The target was a putative LysR-type transcriptional regulator from Shigella: MLNSWPLAKDLQVLVEIVHSGSFSAAAATLGQTPAFVTKRIQILENTLATTLLNRSARGVVLTESGQRCYEHALEILTQYQRLVDDVTQIKRARRG

The starting binder was a nanobody (VHH): EVQLVESGGGLVQAGGSLRLSCVASGITFDDGAMAWYRQPPGNERDWVATIHKDDTYYADSVKGRFTVSRDNAKNTLYLQMNSLEPEDTATYYCWDYRNGIWGQGTLVTVSS

This is the structural model for those sequences.
């Protein structure tokens, strides 16, 4: 049982780490420091009560829970973008 | 034995198109996430596109030009690359997130 919901921005951080392959590269893409990125992942892992990523000499590796989280995060973030697009742009209704 | 084999790379002029394939053996594709990455000469691998179930996701640099797709019956992942630019020159790899394996890569060279 979660005491709070995972933040969309923390799911975004996870996705960027997976795509860029490192915390420092993800931080650069997000316009943030590596310390910020590390903290957001720690918060996400605490919120979900599980480890999502391991660091190794070979880079960042997803745990089994991490892979599930990544797959859901892609879907959730897509729905967030749809929400923003649908609510904020009257011209999108004229395309439908 | 699980293997991913990329093919379809080659030399193409800027503005041209190529279609890459990644064939799996030793597994049957499911709805799990798979991706294309690329490694430009002398640089790190960059994420290009991910497909999960029927949903597709793209890096900003390729959005609108590249299309990822998959045919589970043929155990094949595809990347259609259109409007190619010299900065697209790289070795392209497929990646299976569920099994944690890379393909061997196929070289794409885009000349100006």
């Amino acid at each position: 049982m979660l005491n709070s919901w995972p933040l969309a921005k923390d799911l975004q951080v996870l996705v960027e780490i997976v795509h860029s392959g490192s915390f420092s590269a993800a931080a650069a893409t997000l316009g943030q420091t590596p310390a910020f990125v590390t903290k957001r992942i720690q918060i996400l892992e605490n919120t979900l009560a599980t480890t999502l990523l391991n660091r190794s000499a070979r880079g960042v590796v997803l745990t089994e829970s991490g892979q599930r989280c990544y797959e859901h995060a892609l879907e959730i973030l897509t729905q967030y973008q749809r929400l923003v697009d649908d609510v904020t742009q009257i011209k999108r209704a004229r395309r439908g | 034995e699980v293997q991913l084999v990329e093919s379809g790379g080659g030399l193409v002029q800027a503005g041209g198109s190529l279609r890459l394939s990644c064939v799996a053996s030793g597994i049957t594709f499911d709805d799990g996430a798979m991706a294309w990455y690329r490694q430009p000469p002398g640089n790190e691998r960059d994420w290009v596109a991910t497909i999960h179930k029927d949903d597709t996701y793209y890096a900003d640099s390729v959005k609108g030009r590249f299309t990822v797709s998959r045919d589970n019956a043929k155990n094949t992942l595809y990347l259609q690359m259109n409007s190619l630019e010299p900065e697209d020159t790289a070795t392209y790899y497929c990646w299976d997130y569920r099994n944690g394996i890379w393909g061997q890569g196929t070289l794409v060279t885009v000349s100006s």

The site was a mostly helical surface of the target, with V18 and H19 on one helix and Q67, R68, Y70, E71 and L74 along another. In the starting nanobody, framework Y37 hydrogen-bonded to the backbone of target V18, and W47 lay against target H19. A33 in CDR1 and H52 in CDR2 rested on target E71, while T50 hydrogen-bonded to target Y70 and Y57 covered target L74. In CDR3, Y97 reached target V18, Q67 and Y70, and R98 sat near the like charge of target R68. Residues are numbered sequentially along each chain, not by an antibody scheme.

All structures and binding outcomes were computed predictions, not measurements. Each mutant was made from the parent sequence, meaning the best design up to that point, and every edit was to the nanobody.

## Mutant 1: H52N, R98D

With H52N in CDR2 and R98D in CDR3, predicted binding was far weaker, and the parent sequence was retained. H52 had leaned on target E71, and R98 had been close to target R68. An aspartate might be expected to relieve that repulsion, but it would also bring negative charge toward a helix bearing glutamates. The mutant could not be placed reliably on the target, so its contacts offered no explanation.

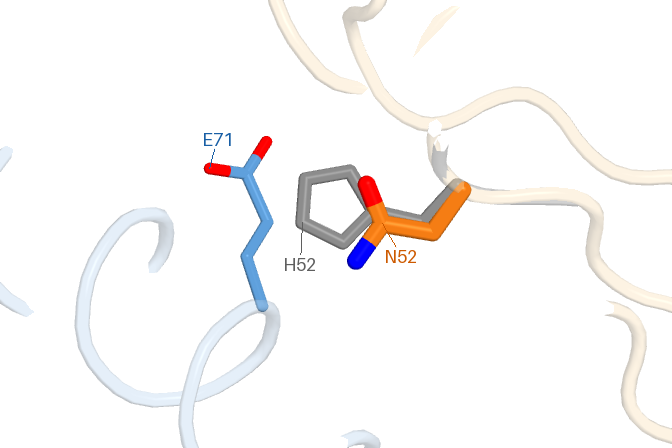
H52N laid onto the parent's pose beside target E71, with the old side chain in gray, the new one in orange and the target in blue. Here and below, any dashes link polar atoms that lie close in one sampled model; the text follows the consensus of the predictions, so the two can differ.

## Mutant 2: H52F, D55T, G100S

The combination of H52F, D55T and G100S came out ahead in the prediction and became the parent sequence. F52 kept the histidine's contact with target E71 and extended to E75, a helical turn further on. A phenyl ring can lie across the methylene groups of glutamates, which may have suited this spot. Position 55 made no lasting contact before or after, and S100 in CDR3 only grazed target Q67. The gain could not be assigned to any one edit.

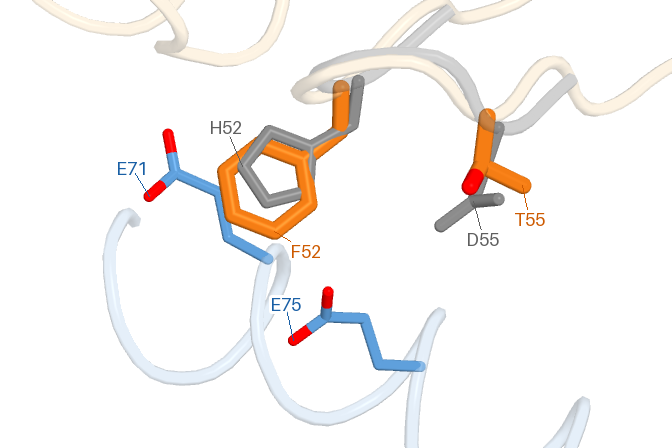
H52F and D55T, with target E71 and E75.

## Mutant 3: D54E

D54E was predicted to be tolerated, leaving binding about unchanged, and the parent sequence stayed as it was. Neither acid at this CDR2 position engaged the target consistently, so adding a methylene while keeping the charge probably altered little at the interface.

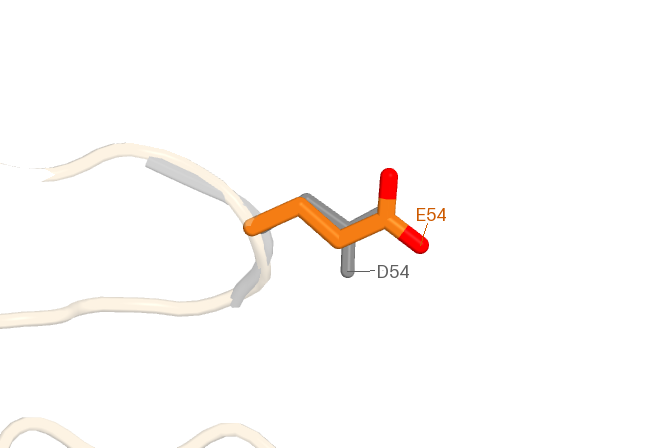
D54E, with no target residue near enough to be drawn.

## Mutant 4: T55I, Y57L

Predicted binding was improved by T55I and Y57L, and both CDR2 edits were carried forward. Where T55 had found no steady partner, I55 packed against target E75 and T78. Position 57 gave up some contact: the tyrosine had rested on target L74, whereas the leucine only brushed L74 and H19. Meanwhile, binder F52 gained contact with target L74. A plausible reading is that F52 and I55 formed a nonpolar patch along the helix that more than made up for the lost ring.

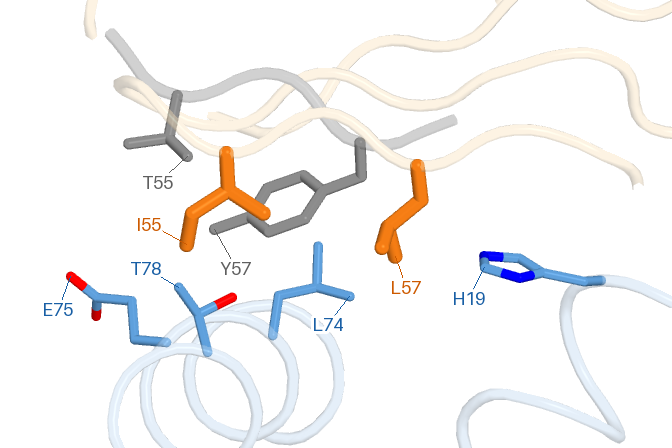
Y57L and T55I, with target H19, L74, E75 and T78.

## Mutant 5: Y97S

The single CDR3 edit Y97S was predicted to be advantageous and entered the parent sequence. The tyrosine had packed against target V18 and Y70, with its backbone hydrogen-bonded to target Q67. Serine still touched Y70 and hydrogen-bonded to Q67, but no longer reached V18. Instead, binder W95 settled against target V18 and L62, and binder T50 gained a hydrogen bond to target H19. The smaller polar residue may have let its neighbours fit the target more closely.

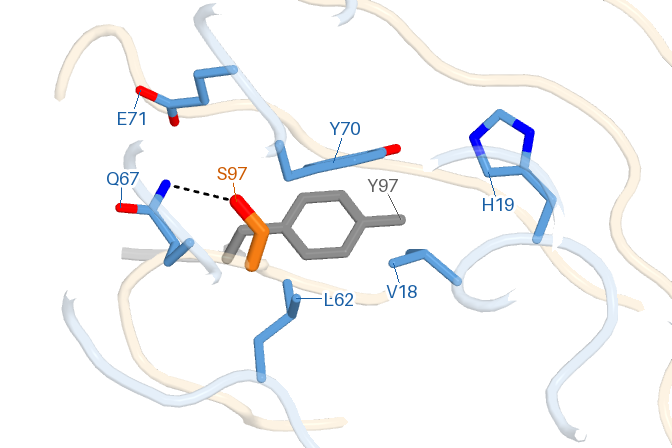
Y97S, with target V18, H19, L62, Q67, Y70 and E71.

## Mutant 6: D54E, L57I, S97N

Together, D54E, L57I and S97N gave stronger predicted binding, and all three passed into the parent sequence. N97 packed against target Q67 and Y70, formed hydrogen bonds with Q67 involving the backbone of each residue, and hydrogen-bonded to target E71. Binder R98 shifted its packing from target Q67 to E71, and binder W95 lost target L62.

E54 still had no steady contact, and I57 skimmed target H19 and L74 as the leucine had. The asparagine, whose amide can both donate and accept hydrogen bonds, was therefore a plausible contributor, but it was not tested alone.

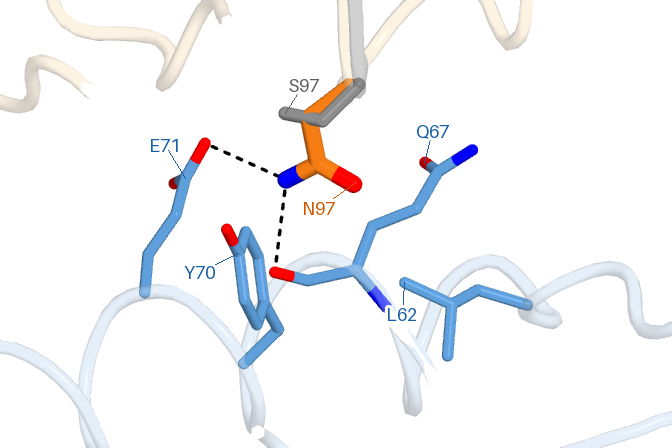
S97N, with target L62, Q67, Y70 and E71.

## Mutant 7: A33N, F52K, I55T

The mutant carrying A33N, F52K and I55T came out far behind in the prediction and was dropped. In the parent, A33 fitted against target Y70 and E71 and hydrogen-bonded to E71 through its backbone, while F52 and I55 together covered target E71, L74, E75 and T78. Making all three positions polar may have undone this packing, even though lysine could in principle pair with a glutamate. No dependable model of the complex emerged to confirm that.

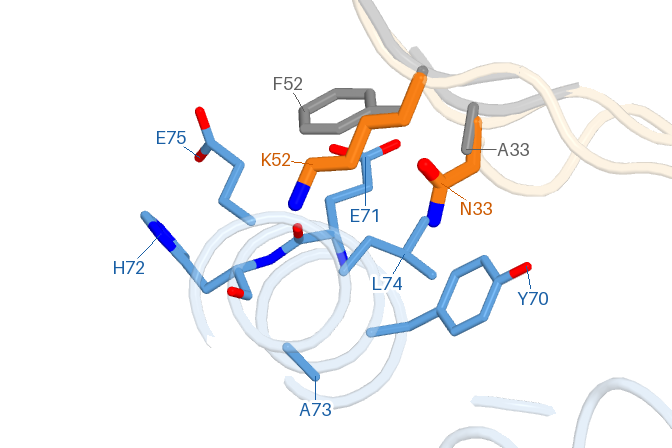
A33N and F52K superimposed on the parent's pose, with target Y70, E71, H72, A73, L74 and E75.

## Mutant 8: K53T, N97R, S100T

K53T, N97R and S100T were predicted to be severely damaging as a set and were not kept. The binding geometry was uncertain, leaving only the old contacts to reason from. K53 had formed a salt bridge with target E75, which threonine cannot make, and arginine may have been too long for the place N97 held among target Q67, Y70 and E71. S100 had made only glancing contact with target V61 and Q67.

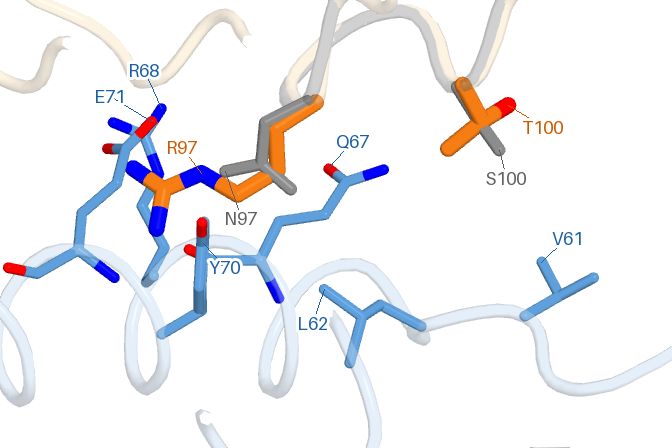
N97R and S100T laid onto the parent's pose, with target V61, L62, Q67, R68, Y70 and E71.

## Mutant 9: F52Y, E54D, N97Y

Predicted binding was reduced with F52Y, E54D and N97Y, so the parent sequence stood. Y52 touched the same target residues as F52, and position 54 stayed out of contact. Y97 regained target V18 and kept its backbone hydrogen bond to Q67, but lacked the asparagine's bonds to E71 and the Q67 backbone.

Binder W95 lost target V18, reversing a change seen with Y97S and suggesting that the two aromatic residues competed for that surface. Binder Y37 and I55 also lost their packing on target H19 and T78, respectively, although binder T50 gained packing on target Y70.

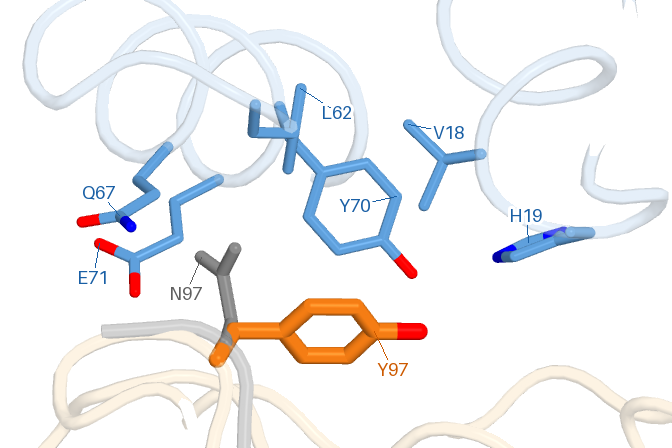
N97Y, with target V18, H19, L62, Q67, Y70 and E71.

## Mutant 10: G32Y, F52L, N97E

Combining G32Y, F52L and N97E made predicted binding much weaker, and the mutant was set aside. Y32 in CDR1 only grazed target E71, as the glycine had, and L52 retained the phenylalanine's partners. E97, however, placed a negative charge beside target E71, where N97 had made a hydrogen bond. Binder A33 lost its packing on target Y70 and E71, and binder T50 lost its hydrogen bond to Y70. Repulsion may have loosened the centre of the interface, though the other edits could have contributed.

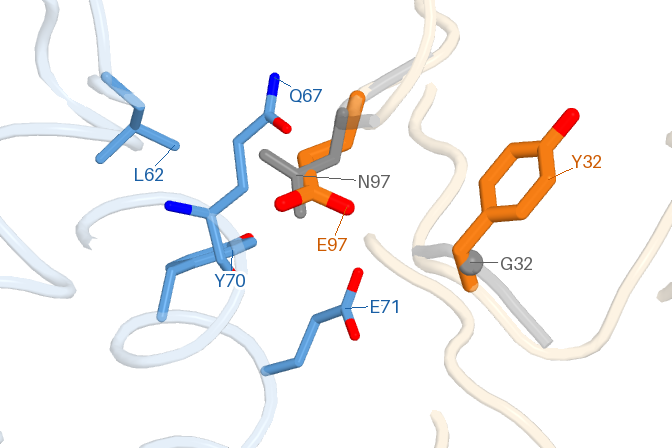
N97E and G32Y, with target L62, Q67, Y70 and E71.

## Mutant 11: K53R, I55S, S100G

K53R, I55S and S100G left the mutant far behind the parent sequence in the prediction, and none was adopted. Arginine could in principle have preserved the salt bridge from K53 to target E75, but serine offers little of the nonpolar surface that I55 had laid on target E75 and T78. S100 had been peripheral. Lost packing was one possible cause, but the new complex was too uncertain to show it.

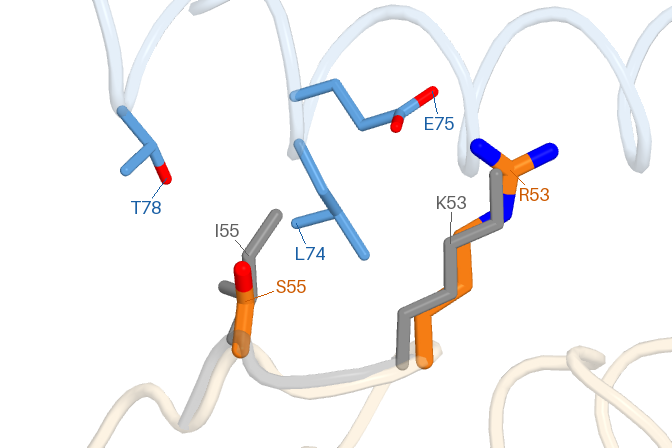
I55S and K53R superimposed on the parent's pose, with target L74, E75 and T78.

## Mutant 12: D31Y, G32M, I55L

With D31Y, G32M and I55L, predicted binding was sharply reduced, and the parent sequence was kept. L55 still packed against target E75 and T78, and neither Y31 nor M32 held a steady contact. The adjacent A33, however, lost its packing on target Y70 and E71 and its backbone hydrogen bond to E71, while binder N97 gained a hydrogen bond to target Q67. Glycine permits backbone shapes that other residues disfavor, so replacing G32 may have displaced A33. That would also fit the loss of A33 packing in the mutant containing G32Y.

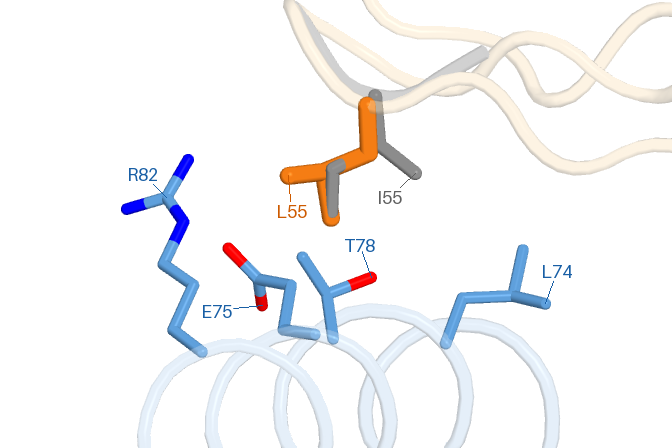
I55L, with target L74, E75, T78 and R82.

## Mutant 13: F52Y, K53G, N97L

The set F52Y, K53G and N97L was predicted to be damaging and was not carried forward. G53 gave up the salt bridge to target E75, and Y52 kept target E71 and L74 but no longer reached E75. L97, close to asparagine in size, packed against target Q67, Y70 and E71, yet retained only the hydrogen bond from its own backbone. Binder A33, I55 and W95 lost target Y70, T78 and V18, respectively. The missing polar interactions and looser packing probably both mattered.

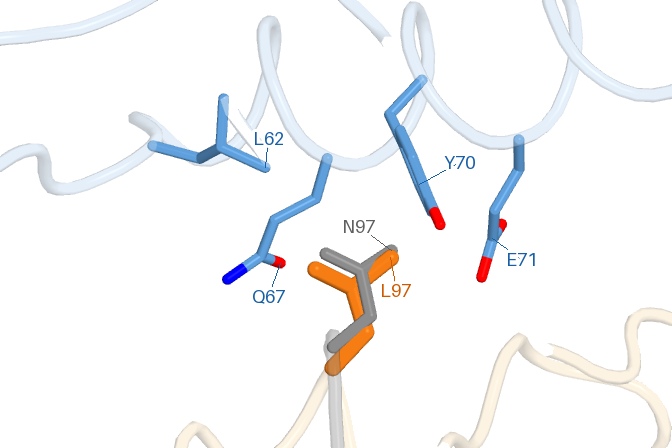
N97L, with target L62, Q67, Y70 and E71.

## Mutant 14: G32N, F52N, R98S

Predicted binding was far weaker after G32N, F52N and R98S, and the mutant was discarded. The nanobody was modelled in a different pose. N52 hydrogen-bonded to the backbone of target V18 instead of covering E71, L74 and E75, and position 32 moved its faint contact from target E71 to H19. S98 had no steady partner, whereas R98 had formed a salt bridge with target E71. Removing both the ring and the charge may have released the nanobody's hold around E71.

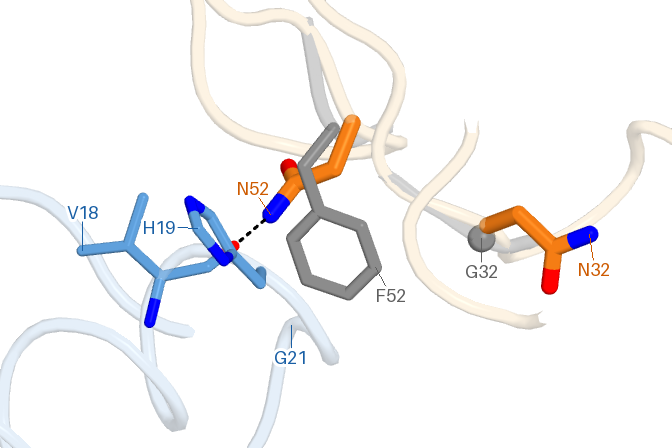
F52N and G32N, with the parent laid onto the mutant's pose beside target V18, H19 and G21.

## Mutant 15: F52R, I57T, R98W

The mutant with F52R, I57T and R98W came out far behind in the prediction and did not replace the parent sequence. No trustworthy placement was found, so any explanation was tentative. F52R put a flexible, charged side chain where a ring had met target E71, L74 and E75. R98W removed the like charge near target R68, but also the means of forming a salt bridge with target E71. I57 had made only light contact.

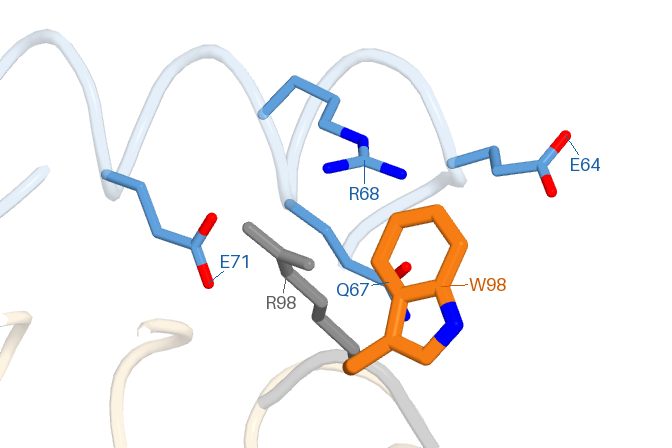
R98W laid onto the parent's pose, with target E64, Q67, R68 and E71.

## Mutant 16: F52L, E54D, S100G

F52L, E54D and S100G together gave weaker predicted binding and were not kept. L52 still touched target E71, L74 and E75, position 54 remained without a steady contact, and G100 brushed target Q67 but no longer V61. Leucine may cover the helix less fully than a flat ring, but these small contact changes did not clearly explain the result.

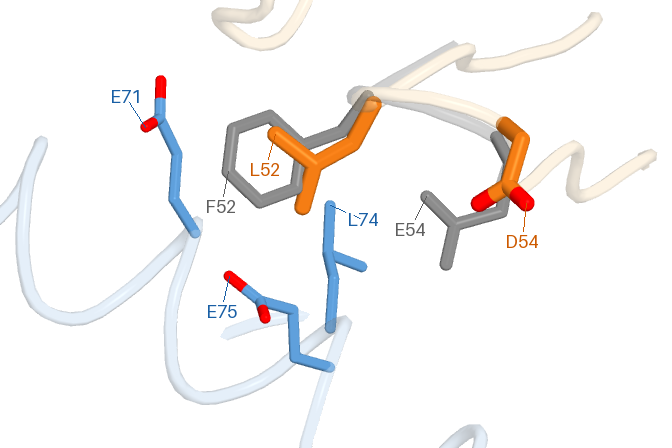
F52L and E54D, with target E71, L74 and E75.

## The best design and what the target wants

The best design overall was mutant 6: EVQLVESGGGLVQAGGSLRLSCVASGITFDDGAMAWYRQPPGNERDWVATIFKEITIYADSVKGRFTVSRDNAKNTLYLQMNSLEPEDTATYYCWDNRNSIWGQGTLVTVSS

It differed from the start by H52F, D54E, D55I, Y57I, Y97N and G100S. Its predicted binding was far stronger, and its interface was modelled with confidence.

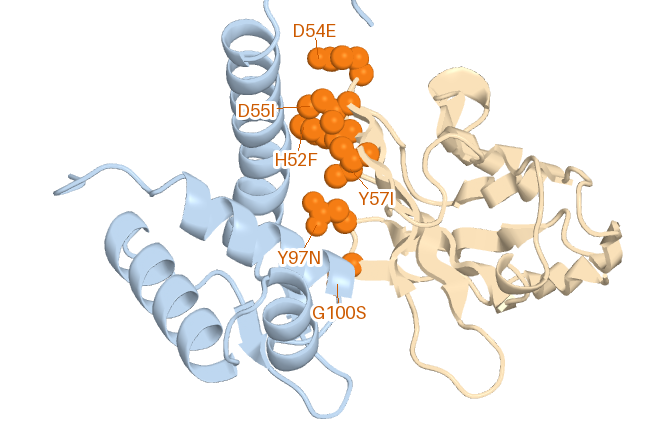
The final complex, with the target in pale blue, the binder in pale orange and the side chains that differ from the start as orange spheres.

The predictions favored nonpolar packing from CDR2 along target E71, L74, E75 and T78, best supplied by phenylalanine at binder position 52 and isoleucine at 55. At position 97 they favored a small polar residue able to hydrogen-bond to target Q67, with asparagine also reaching E71. Around these, binder K53 and R98 paired positive charges with target E75 and E71, and A33, next to G32, sat against target Y70 and E71. Binder Y37, W47, T50 and W95 held the region of target V18, H19 and Y70, although they were never varied. Positions 54, 57 and 100 made little or no contact.

The predictions disfavored mutants with polar or charged replacements for F52, small polar replacements for I55, a bulky, nonpolar or acidic residue at 97, larger residues at 32 or 33, or no positive charge at 53 or 98. Most of these edits came in groups, so they are best read as patterns to avoid, with the cost of each one still uncertain.